The target was an Rrf2 family transcriptional regulator from Dehalococcoidia, or possibly one domain of it, with the sequence: MDKAVRLVKSDTDYAMRMLVYLAMNGGDGMVSAATLSKKQKIPLDFAYKILQKLCRAKIVKSLKGAKGGFSLLKEAQQITLLDVMETVQGPLIIRPCLLDDKACPVRPSCPVSTRLRQLQENLRESMRNLTLAEILNAKRGD

The starting design was an 86-residue minibinder: PSVQEVKEAFVDFLVSARLALEAEEEGEEEYEDFLEDAEKLEIAEERMRILEKYIPIADPESREFLEEMYRTFRRLAEAIRRRRAQ

Predicted structure:
Amino acid sequence: MDKAVRLVKSDTDYAMRMLVYLAMNGGDGMVSAATLSKKQKIPLDFAYKILQKLCRAKIVKSLKGAKGGFSLLKEAQQITLLDVMETVQGPLIIRPCLLDDKACPVRPSCPVSTRLRQLQENLRESMRNLTLAEILNAKRGD
Amino acid sequence: PSVQEVKEAFVDFLVSARLALEAEEEGEEEYEDFLEDAEKLEIAEERMRILEKYIPIADPESREFLEEMYRTFRRLAEAIRRRRAQ
């Protein structure tokens, strides 16, 4: 068993792997869920659910044909790790009270909440600046 | 074809069908595609017939997924028929 805290869950990891594959192999063609499942070693049922979310969020497009398939709808530099994470696993929060002002019983005087809000915003900004294009450049170069 | 091959062949259309149904339920424009309603109806109904043959022989986990596909394709076919009756 792993006792580590995991900020990036399987949903986001699988989503990012599929998006990388689409960016590198999609070109003018469509890539099936079966291909994504096999090439990225993602269970087909899980890949389907993630692809539906990515299509709903307008990150990926799906063609309604007999063969079907998926491709990127946004440019790689417009797709951020933050957007993908919040699309497939939910909003990034450090504590429940940072999601909703009414969730914190001691607001507004809570000094812990104030500092954790700053940390959360710094993390969100870092993830907002990490794009799919930047990830692809790191794979190619360094 | 095996049960796994059927799942793999139908998943892409399953995603498109669910997006179309969700858009209609929310009163939004459908996800852009070039497939006509007549083609969507034909594919959905043919795949339902295939699923009827595979659902009884599938393992429990695959059966659940194939049944989800069947229900989704049926809802899509019903929605298309409703539009064409107008």

The site comprised a helical face of the target bearing Leu44, Tyr48, Gln52, Cys55 and Arg56, a neighbouring patch around Ala33 and Lys38, and a glycine-rich loop between Ser62 and Phe70. The binder's first helix made most of the contacts, while its fourth also met target Tyr48 and its second lay against target Lys64. All structures and effects on binding came from computational prediction, and none was measured. Substitutions always refer to the binder, and each mutant was compared with the baseline, the best design up to that point.

## Mutant 1

In p.Phe13Leu + p.Glu22Arg, helix 1 lost a phenylalanine with no steady target contact and a glutamate that hydrogen-bonded to target Gln52. Predicted binding was far weaker, and the binder could not be placed reliably. The new arginine may have been repelled by nearby target Arg56.

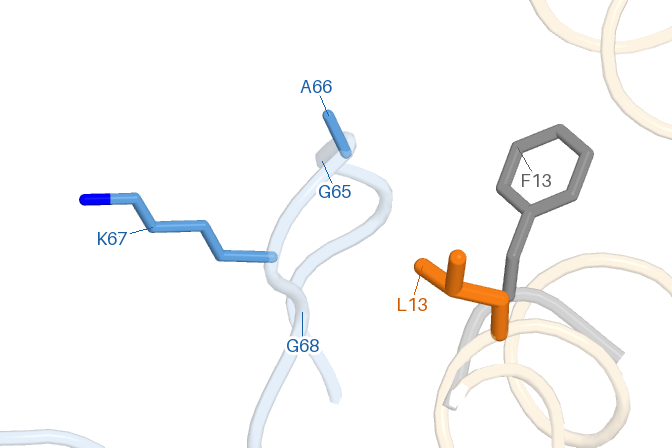
Close-up of p.Phe13Leu overlaid on the baseline pose, with the old side chain gray, the new one orange and target Gly65 to Gly68 blue. Only one of the repeated predictions is pictured each time, with dashes for its possible hydrogen bonds; some don't hold up in repeat predictions, and the text doesn't count them.

## Mutant 2

The pair p.Arg18Lys + p.Asp33Pro replaced an arginine hydrogen-bonded to target Tyr48 and Gln52, and an aspartate salt-bridged to target Lys64. It came out far behind in the prediction, with no dependable complex. Lysine may have bridged two partners less well, and proline could have distorted helix 2.

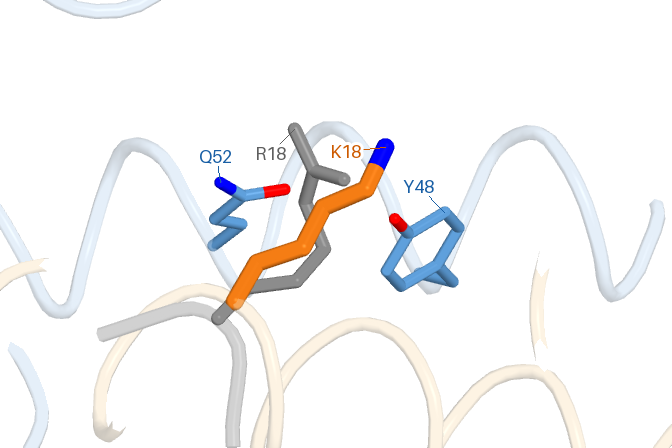
Overlay of p.Arg18Lys on the baseline pose, beside target Tyr48 and Gln52.

## Mutant 3

Three helix 1 residues changed in p.Gln4Met + p.Val11Leu + p.Leu14Phe. The glutamine had grazed target Leu44, the valine had rested on target Ala33 and Leu44, and the leucine on target Tyr48. By the model, this mutant was much less likely to bind. Its position was uncertain, but larger side chains at 11 and 14 may have crowded the interface.

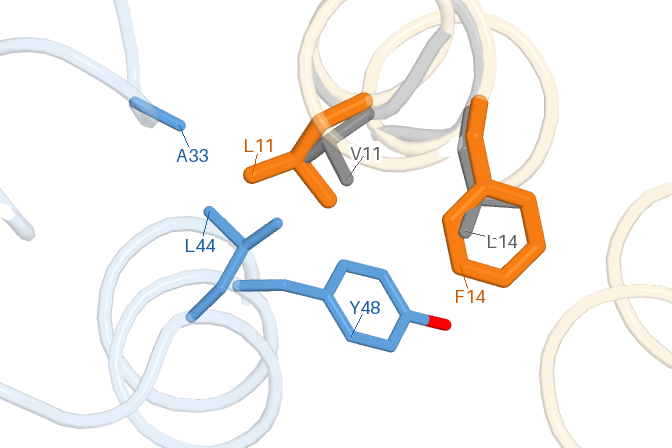
p.Val11Leu and p.Leu14Phe on the baseline pose, with target Ala33, Leu44 and Tyr48.

## Mutant 4

Two acidic residues were exchanged in p.Glu8Ile + p.Glu68Lys. Binder Glu8 had paired with target Lys38 while lying against target Ala34 and Leu44, and binder Glu68, in helix 4, had hydrogen-bonded to target Tyr48. Predicted binding weakened sharply, and no clear docking emerged. Neither replacement could reproduce the carboxylate's polar interactions, a plausible cause.

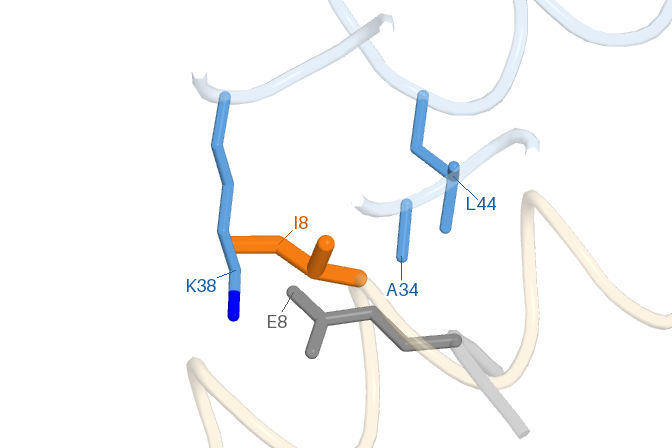
p.Glu8Ile on the baseline pose, among target Ala34, Lys38 and Leu44.

## Mutant 5

The combination p.Glu8Val + p.Leu19Ile + p.Glu32Ala altered the partner of target Lys38, a leucine resting on target Cys55, and a glutamate that brushed target Ser62. The prediction put it far behind and left its placement unresolved. Besides removing a salt bridge, it introduced two β-branched residues, which may have destabilised helix 1.

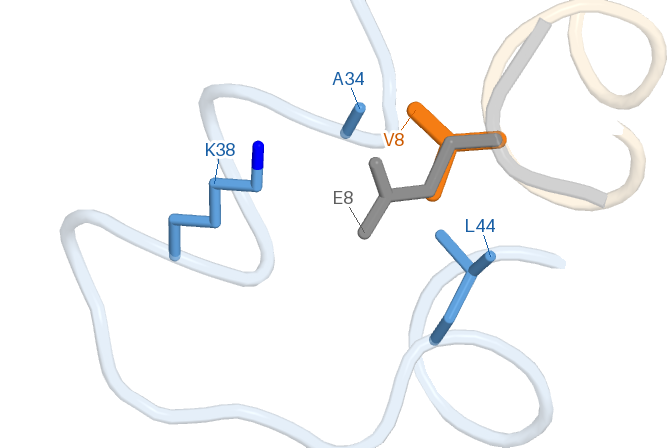
Target Ala34, Lys38 and Leu44 around p.Glu8Val, overlaid on the baseline pose.

## Mutant 6

At the middle of helix 1, p.Val15His + p.Ser16Glu replaced a valine nestled against target Tyr48 and Phe70 and a serine hydrogen-bonded to target Ser62. Modelled binding was much weaker, without a credible bound arrangement. A polar histidine may have suited the aromatic patch poorly, and glutamate may have been too long for the serine's place.

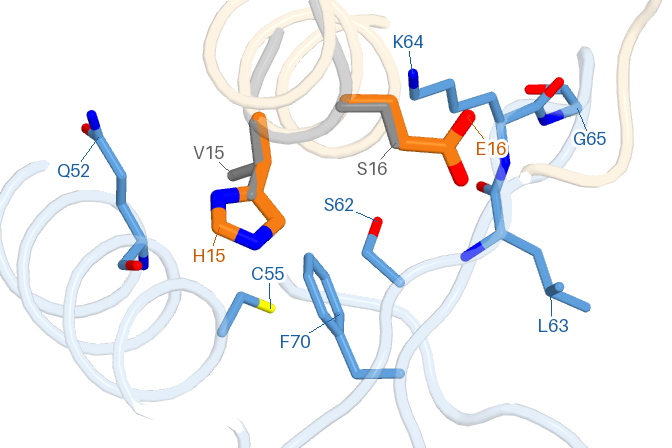
p.Val15His and p.Ser16Glu on the baseline pose, near target Gln52, Ser62, Lys64 and Phe70.

## Mutant 7

In p.Asp12Val + p.Arg18Gln + p.Tyr31Asn, the aspartate had hydrogen-bonded to the backbone of target Ala33, the arginine had engaged target Tyr48 and Gln52, and the loop tyrosine had leaned on target Lys61. The model judged binding far less likely and settled on no orientation. Valine's side chain cannot accept a hydrogen bond, which offered one explanation.

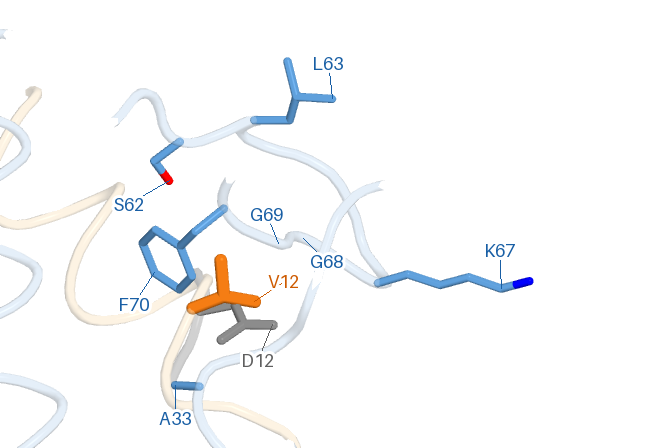
Overlay of p.Asp12Val on the baseline pose, with target Ala33, Gly68, Gly69 and Phe70.

## Mutant 8

The substitutions p.Val15Ile + p.Arg18Gln changed the valine against target Tyr48 and Phe70 and the arginine bonded to target Tyr48 and Gln52. Predicted binding was stronger, and both were carried forward as the new baseline.

Binder Ile15 kept both aromatic contacts, and Gln18 kept hydrogen bonds to both partners. Elsewhere, binder Lys7 gained a salt bridge to target Asp45 and binder Leu35 met target Gly65, while binder Glu22 lost its hydrogen bond to target Gln52 and binder Asp33 its salt bridge to target Lys64. Isoleucine's extra carbon may have filled the hydrophobic patch better, and glutamine may have helped by removing positive charge near a basic surface. Their contributions were not separated, but glutamine at 18 now seemed an unlikely sole cause of mutant 7's loss.

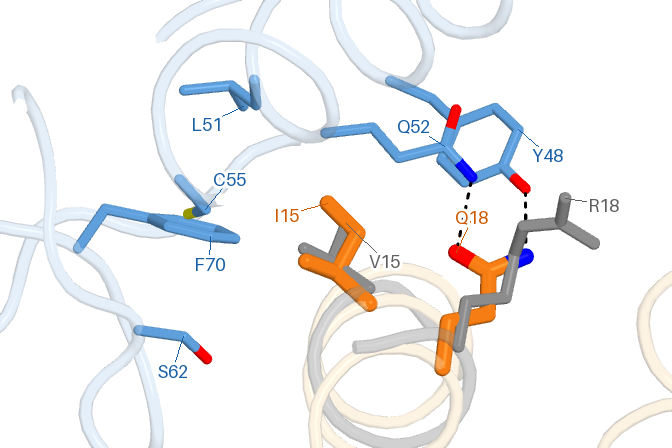
p.Val15Ile and p.Arg18Gln with target Tyr48, Leu51, Gln52 and Phe70.

## Mutant 9

The pair p.Asp33Glu + p.Ser62Asp lengthened an aspartate lying against target Lys64 and replaced a helix 4 serine that had no steady target contact. It fell far behind the new baseline in the prediction. Binder Glu33 only grazed target Lys64, and binder Asp62 sat near target Asp45, suggesting charge repulsion. Binder Asp12 and Glu68 also lost their packing against target Phe70 and Tyr48, respectively.

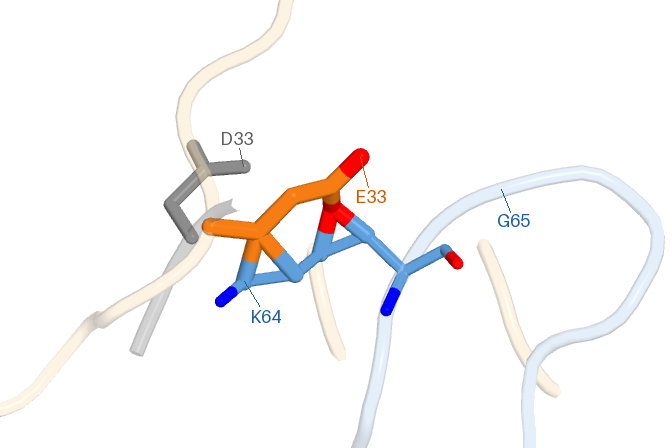
p.Asp33Glu beside target Lys64 and Gly65.

## Mutant 10

In p.Glu8Ser + p.Tyr31Asn, the glutamate had been salt-bridged to target Lys38, and the tyrosine's backbone had hydrogen-bonded to target Lys64. Binding became much less likely by the model, which gave no trustworthy complex. Serine, short and uncharged, probably replaced neither the salt bridge nor the packing, although the loop change could also have mattered.

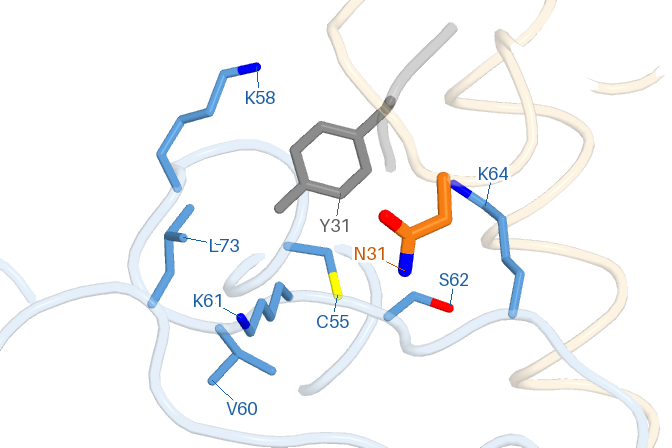
p.Tyr31Asn on the baseline pose, near target Lys58, Lys61, Ser62 and Lys64.

## Mutant 11

Two tyrosines entered with p.Glu8Tyr + p.Leu35Tyr, replacing the partner of target Lys38 and a helix 2 leucine against target Gly65. Computed binding was far weaker, and the docking was uncertain. Hydrophobic, small polar and aromatic residues at position 8 had now all accompanied large losses, suggesting a need for the acid, though none was tested alone.

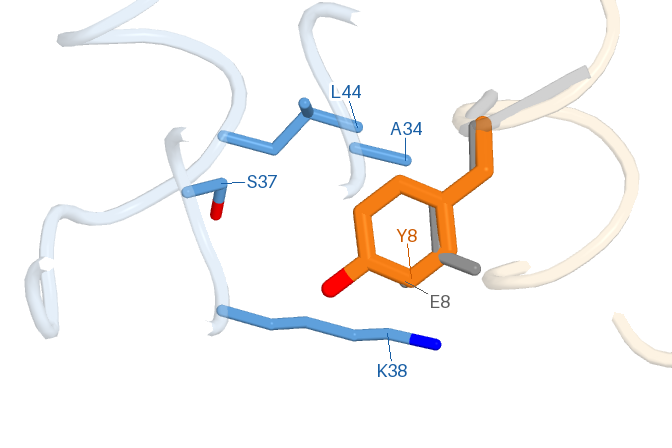
p.Glu8Tyr with target Ala34, Ser37, Lys38 and Leu44.

## Mutant 12

Of the residues replaced in p.Leu14Asn + p.Ala38Glu + p.Ser62Asp, only the leucine had steadily touched the target, at Tyr48. This mutant came out far behind in the prediction. Binder Asn14 hydrogen-bonded to that tyrosine, but binder Gln18 and Glu68 stopped packing against it. Binder Ile15 and Leu35 gained contacts with target Gln52 and Lys64, respectively. Neither new acid made steady contact, and these mixed changes did not clearly explain the loss.

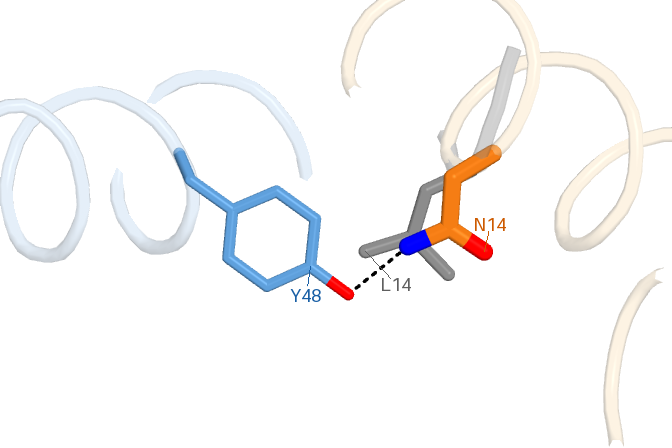
p.Leu14Asn beside target Tyr48.

## Mutant 13

Along helix 1, p.Leu14Arg + p.Leu19Gln + p.Glu22Lys replaced leucines touching target Tyr48 and Cys55 and a glutamate that now paired with target Arg56. Predicted binding dropped steeply, leaving no well-defined interface. Lysine may have turned attraction to that arginine into repulsion, and both leucine positions also lost hydrophobic character.

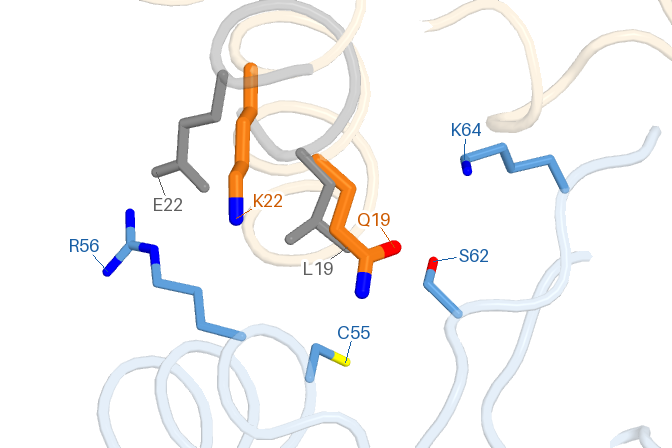
p.Leu19Gln and p.Glu22Lys on the baseline pose, with target Cys55 and Arg56.

## Mutant 14

The set p.Gln18Val + p.Glu32Gly + p.Asp33Gly removed the amide bonded to target Tyr48 and Gln52 and two helix 2 acids beside target Lys64. The model found it much less likely to bind and could not position it with confidence. Valine lacked the amide's hydrogen-bonding groups, and consecutive glycines may have loosened helix 2.

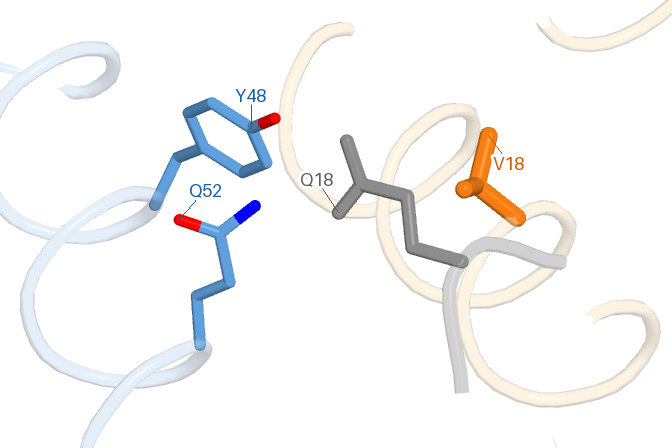
Overlay of p.Gln18Val on the baseline pose, with target Tyr48 and Gln52.

## Mutant 15

In p.Ser16Glu + p.Glu32Gly + p.Met69Leu, the serine had lightly touched target Ser62 and Lys64, the glutamate had brushed the same lysine, and the methionine had no steady target partner. Modelled binding was far weaker, with no reliable placement. Such light contacts explained little, although glutamate at 16 may have crowded the target's loop, as suspected in mutant 6.

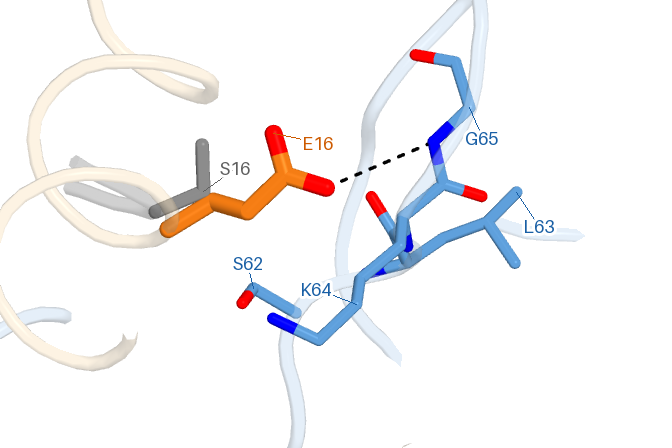
p.Ser16Glu alongside target Ser62 to Gly65.

## Mutant 16

The pair p.Asp12Leu + p.Ser16Gln changed the same serine and the aspartate that lay against target Ser32 and Phe70 while bonding to the backbone of target Ala33. It trailed the baseline by a wide margin in the prediction, and its binding mode was unresolved. As with valine earlier, a nonpolar residue at 12 probably forfeited that hydrogen bond, and position 16 had again been enlarged.

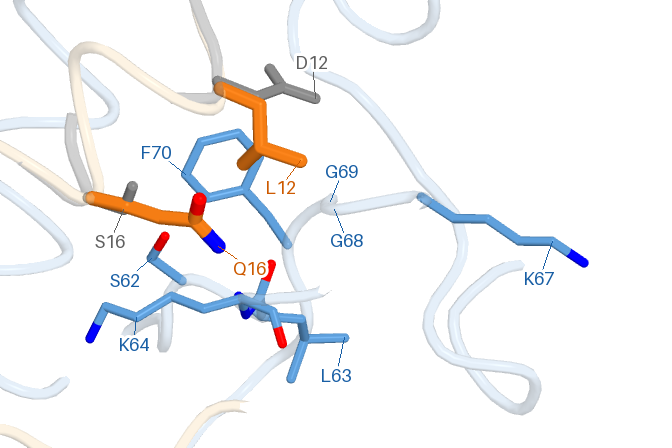
p.Asp12Leu and p.Ser16Gln on the baseline pose, near target Ser62, Lys64, Gly69 and Phe70.

## Mutant 17

In p.Gln4Tyr + p.Glu61Lys + p.Glu68Asp, the glutamine had grazed target Leu44, binder Glu61 had sat near the like-charged target Asp45, and binder Glu68 had bonded to target Tyr48. Predicted binding was much weaker, and no convincing complex formed. Any relief of repulsion at 61 was apparently outweighed, perhaps because the shorter aspartate could not reach target Tyr48.

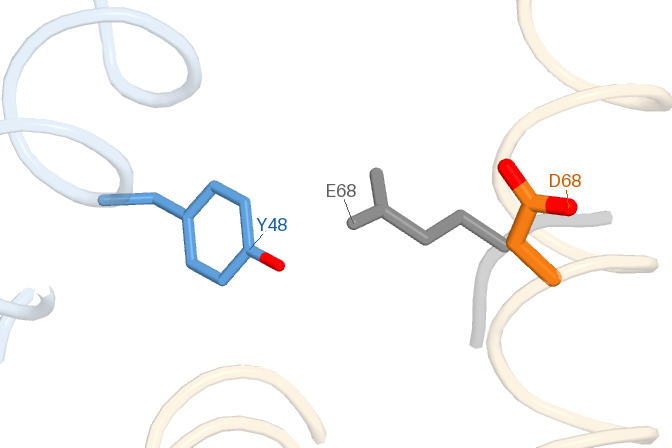
p.Glu68Asp with target Tyr48.

## Mutant 18

The combination p.Leu14Asn + p.Lys40Asn + p.Thr72Val replaced the leucine on target Tyr48 and two residues, in helices 3 and 4, without steady target contacts. It came out ahead in the prediction, and all three substitutions joined the baseline.

Binder Asn14 both packed against and hydrogen-bonded to target Tyr48, which binder Val72 just reached, while binder Asn40 made no steady contact. Binder Phe13 now met target Gly65 and Ala66, and binder Ile15 reached target Leu51. In exchange, binder Gln18 released target Tyr48, and binder Lys7 lost its salt bridge. Helix 1 may have settled into a better fit. Because p.Leu14Asn also occurred in mutant 12, any benefit from it seemed to depend on the accompanying substitutions.

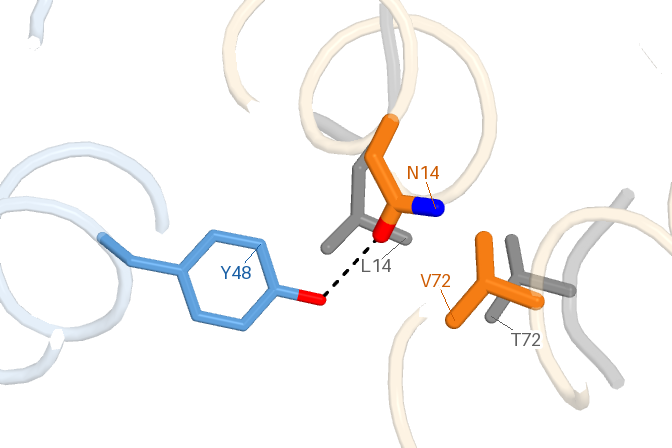
p.Leu14Asn and p.Thr72Val with target Tyr48.

## Mutant 19

In p.Gln4Leu + p.Val11Thr + p.Glu22Gln, the glutamine had brushed target Leu44, the valine had rested on target Leu44 and Tyr48, and the glutamate had been salt-bridged to target Arg56. By the model, binding was far less likely.

Binder Leu4 made no steady contact, binder Thr11 kept only target Tyr48, and binder Gln22 held target Arg56 through packing and a hydrogen bond. Binder Asn14 lost its hydrogen bond to target Tyr48 as binder Gln18 regained one, and helix 4 lost some packing against target Leu44 and Tyr48. A polar group in the hydrophobic patch and the missing salt bridge probably outweighed new contacts such as binder Ile43 on target Ala66.

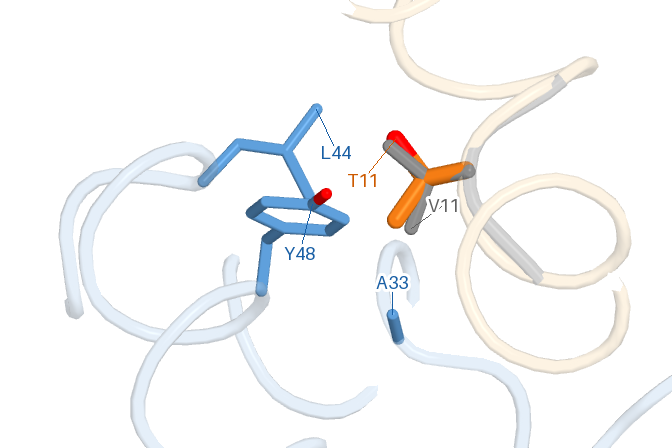
p.Val11Thr among target Ala33, Leu44 and Tyr48.

## The resulting design and the target's preferences

The best design was mutant 18, carrying p.Leu14Asn + p.Val15Ile + p.Arg18Gln + p.Lys40Asn + p.Thr72Val. Its interface was modelled with confidence, and its predicted binding was far stronger than that of the starting design. Its sequence was: PSVQEVKEAFVDFNISAQLALEAEEEGEEEYEDFLEDAENLEIAEERMRILEKYIPIADPESREFLEEMYRVFRRLAEAIRRRRAQ

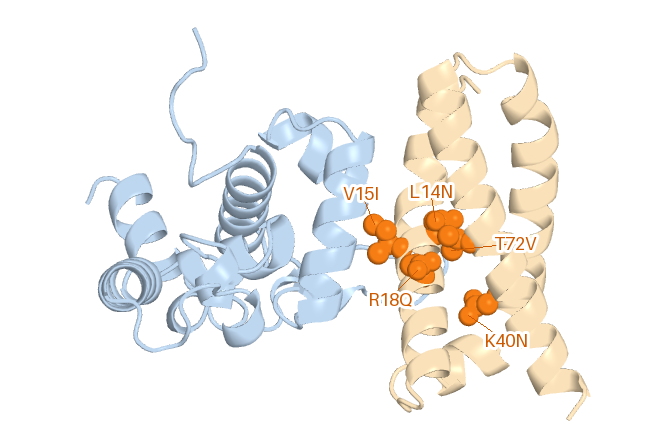
The final complex, with the target pale blue, the binder pale orange and side chains differing from the start as orange spheres.

The predictions favoured a binder whose first helix presented a compact hydrophobic centre: Val11 on target Leu44 and Tyr48, Ile15 among target Tyr48, Leu51 and Phe70, and Leu19 on target Cys55. Acids bordered this centre, with binder Glu8 facing target Lys38, binder Glu22 facing target Arg56, and binder Asp12 bonding to the backbone of target Ala33 and Gly69. A small serine suited position 16, and neutral amides were accommodated at 14 and 18. Binder Phe65 and Glu68 completed the packing around target Tyr48, while binder Phe13 and Tyr31 lay along the target's loop.

The predictions disfavoured designs that removed the acids at 8, 12 or 22, enlarged position 16, placed polar residues at 11, 15 or 19, shortened or reversed the charge of the side chain at 68, added an acid at 62, or put glycine or proline in helix 2. Since every mutant combined substitutions, these preferences remained inferences about the individual positions.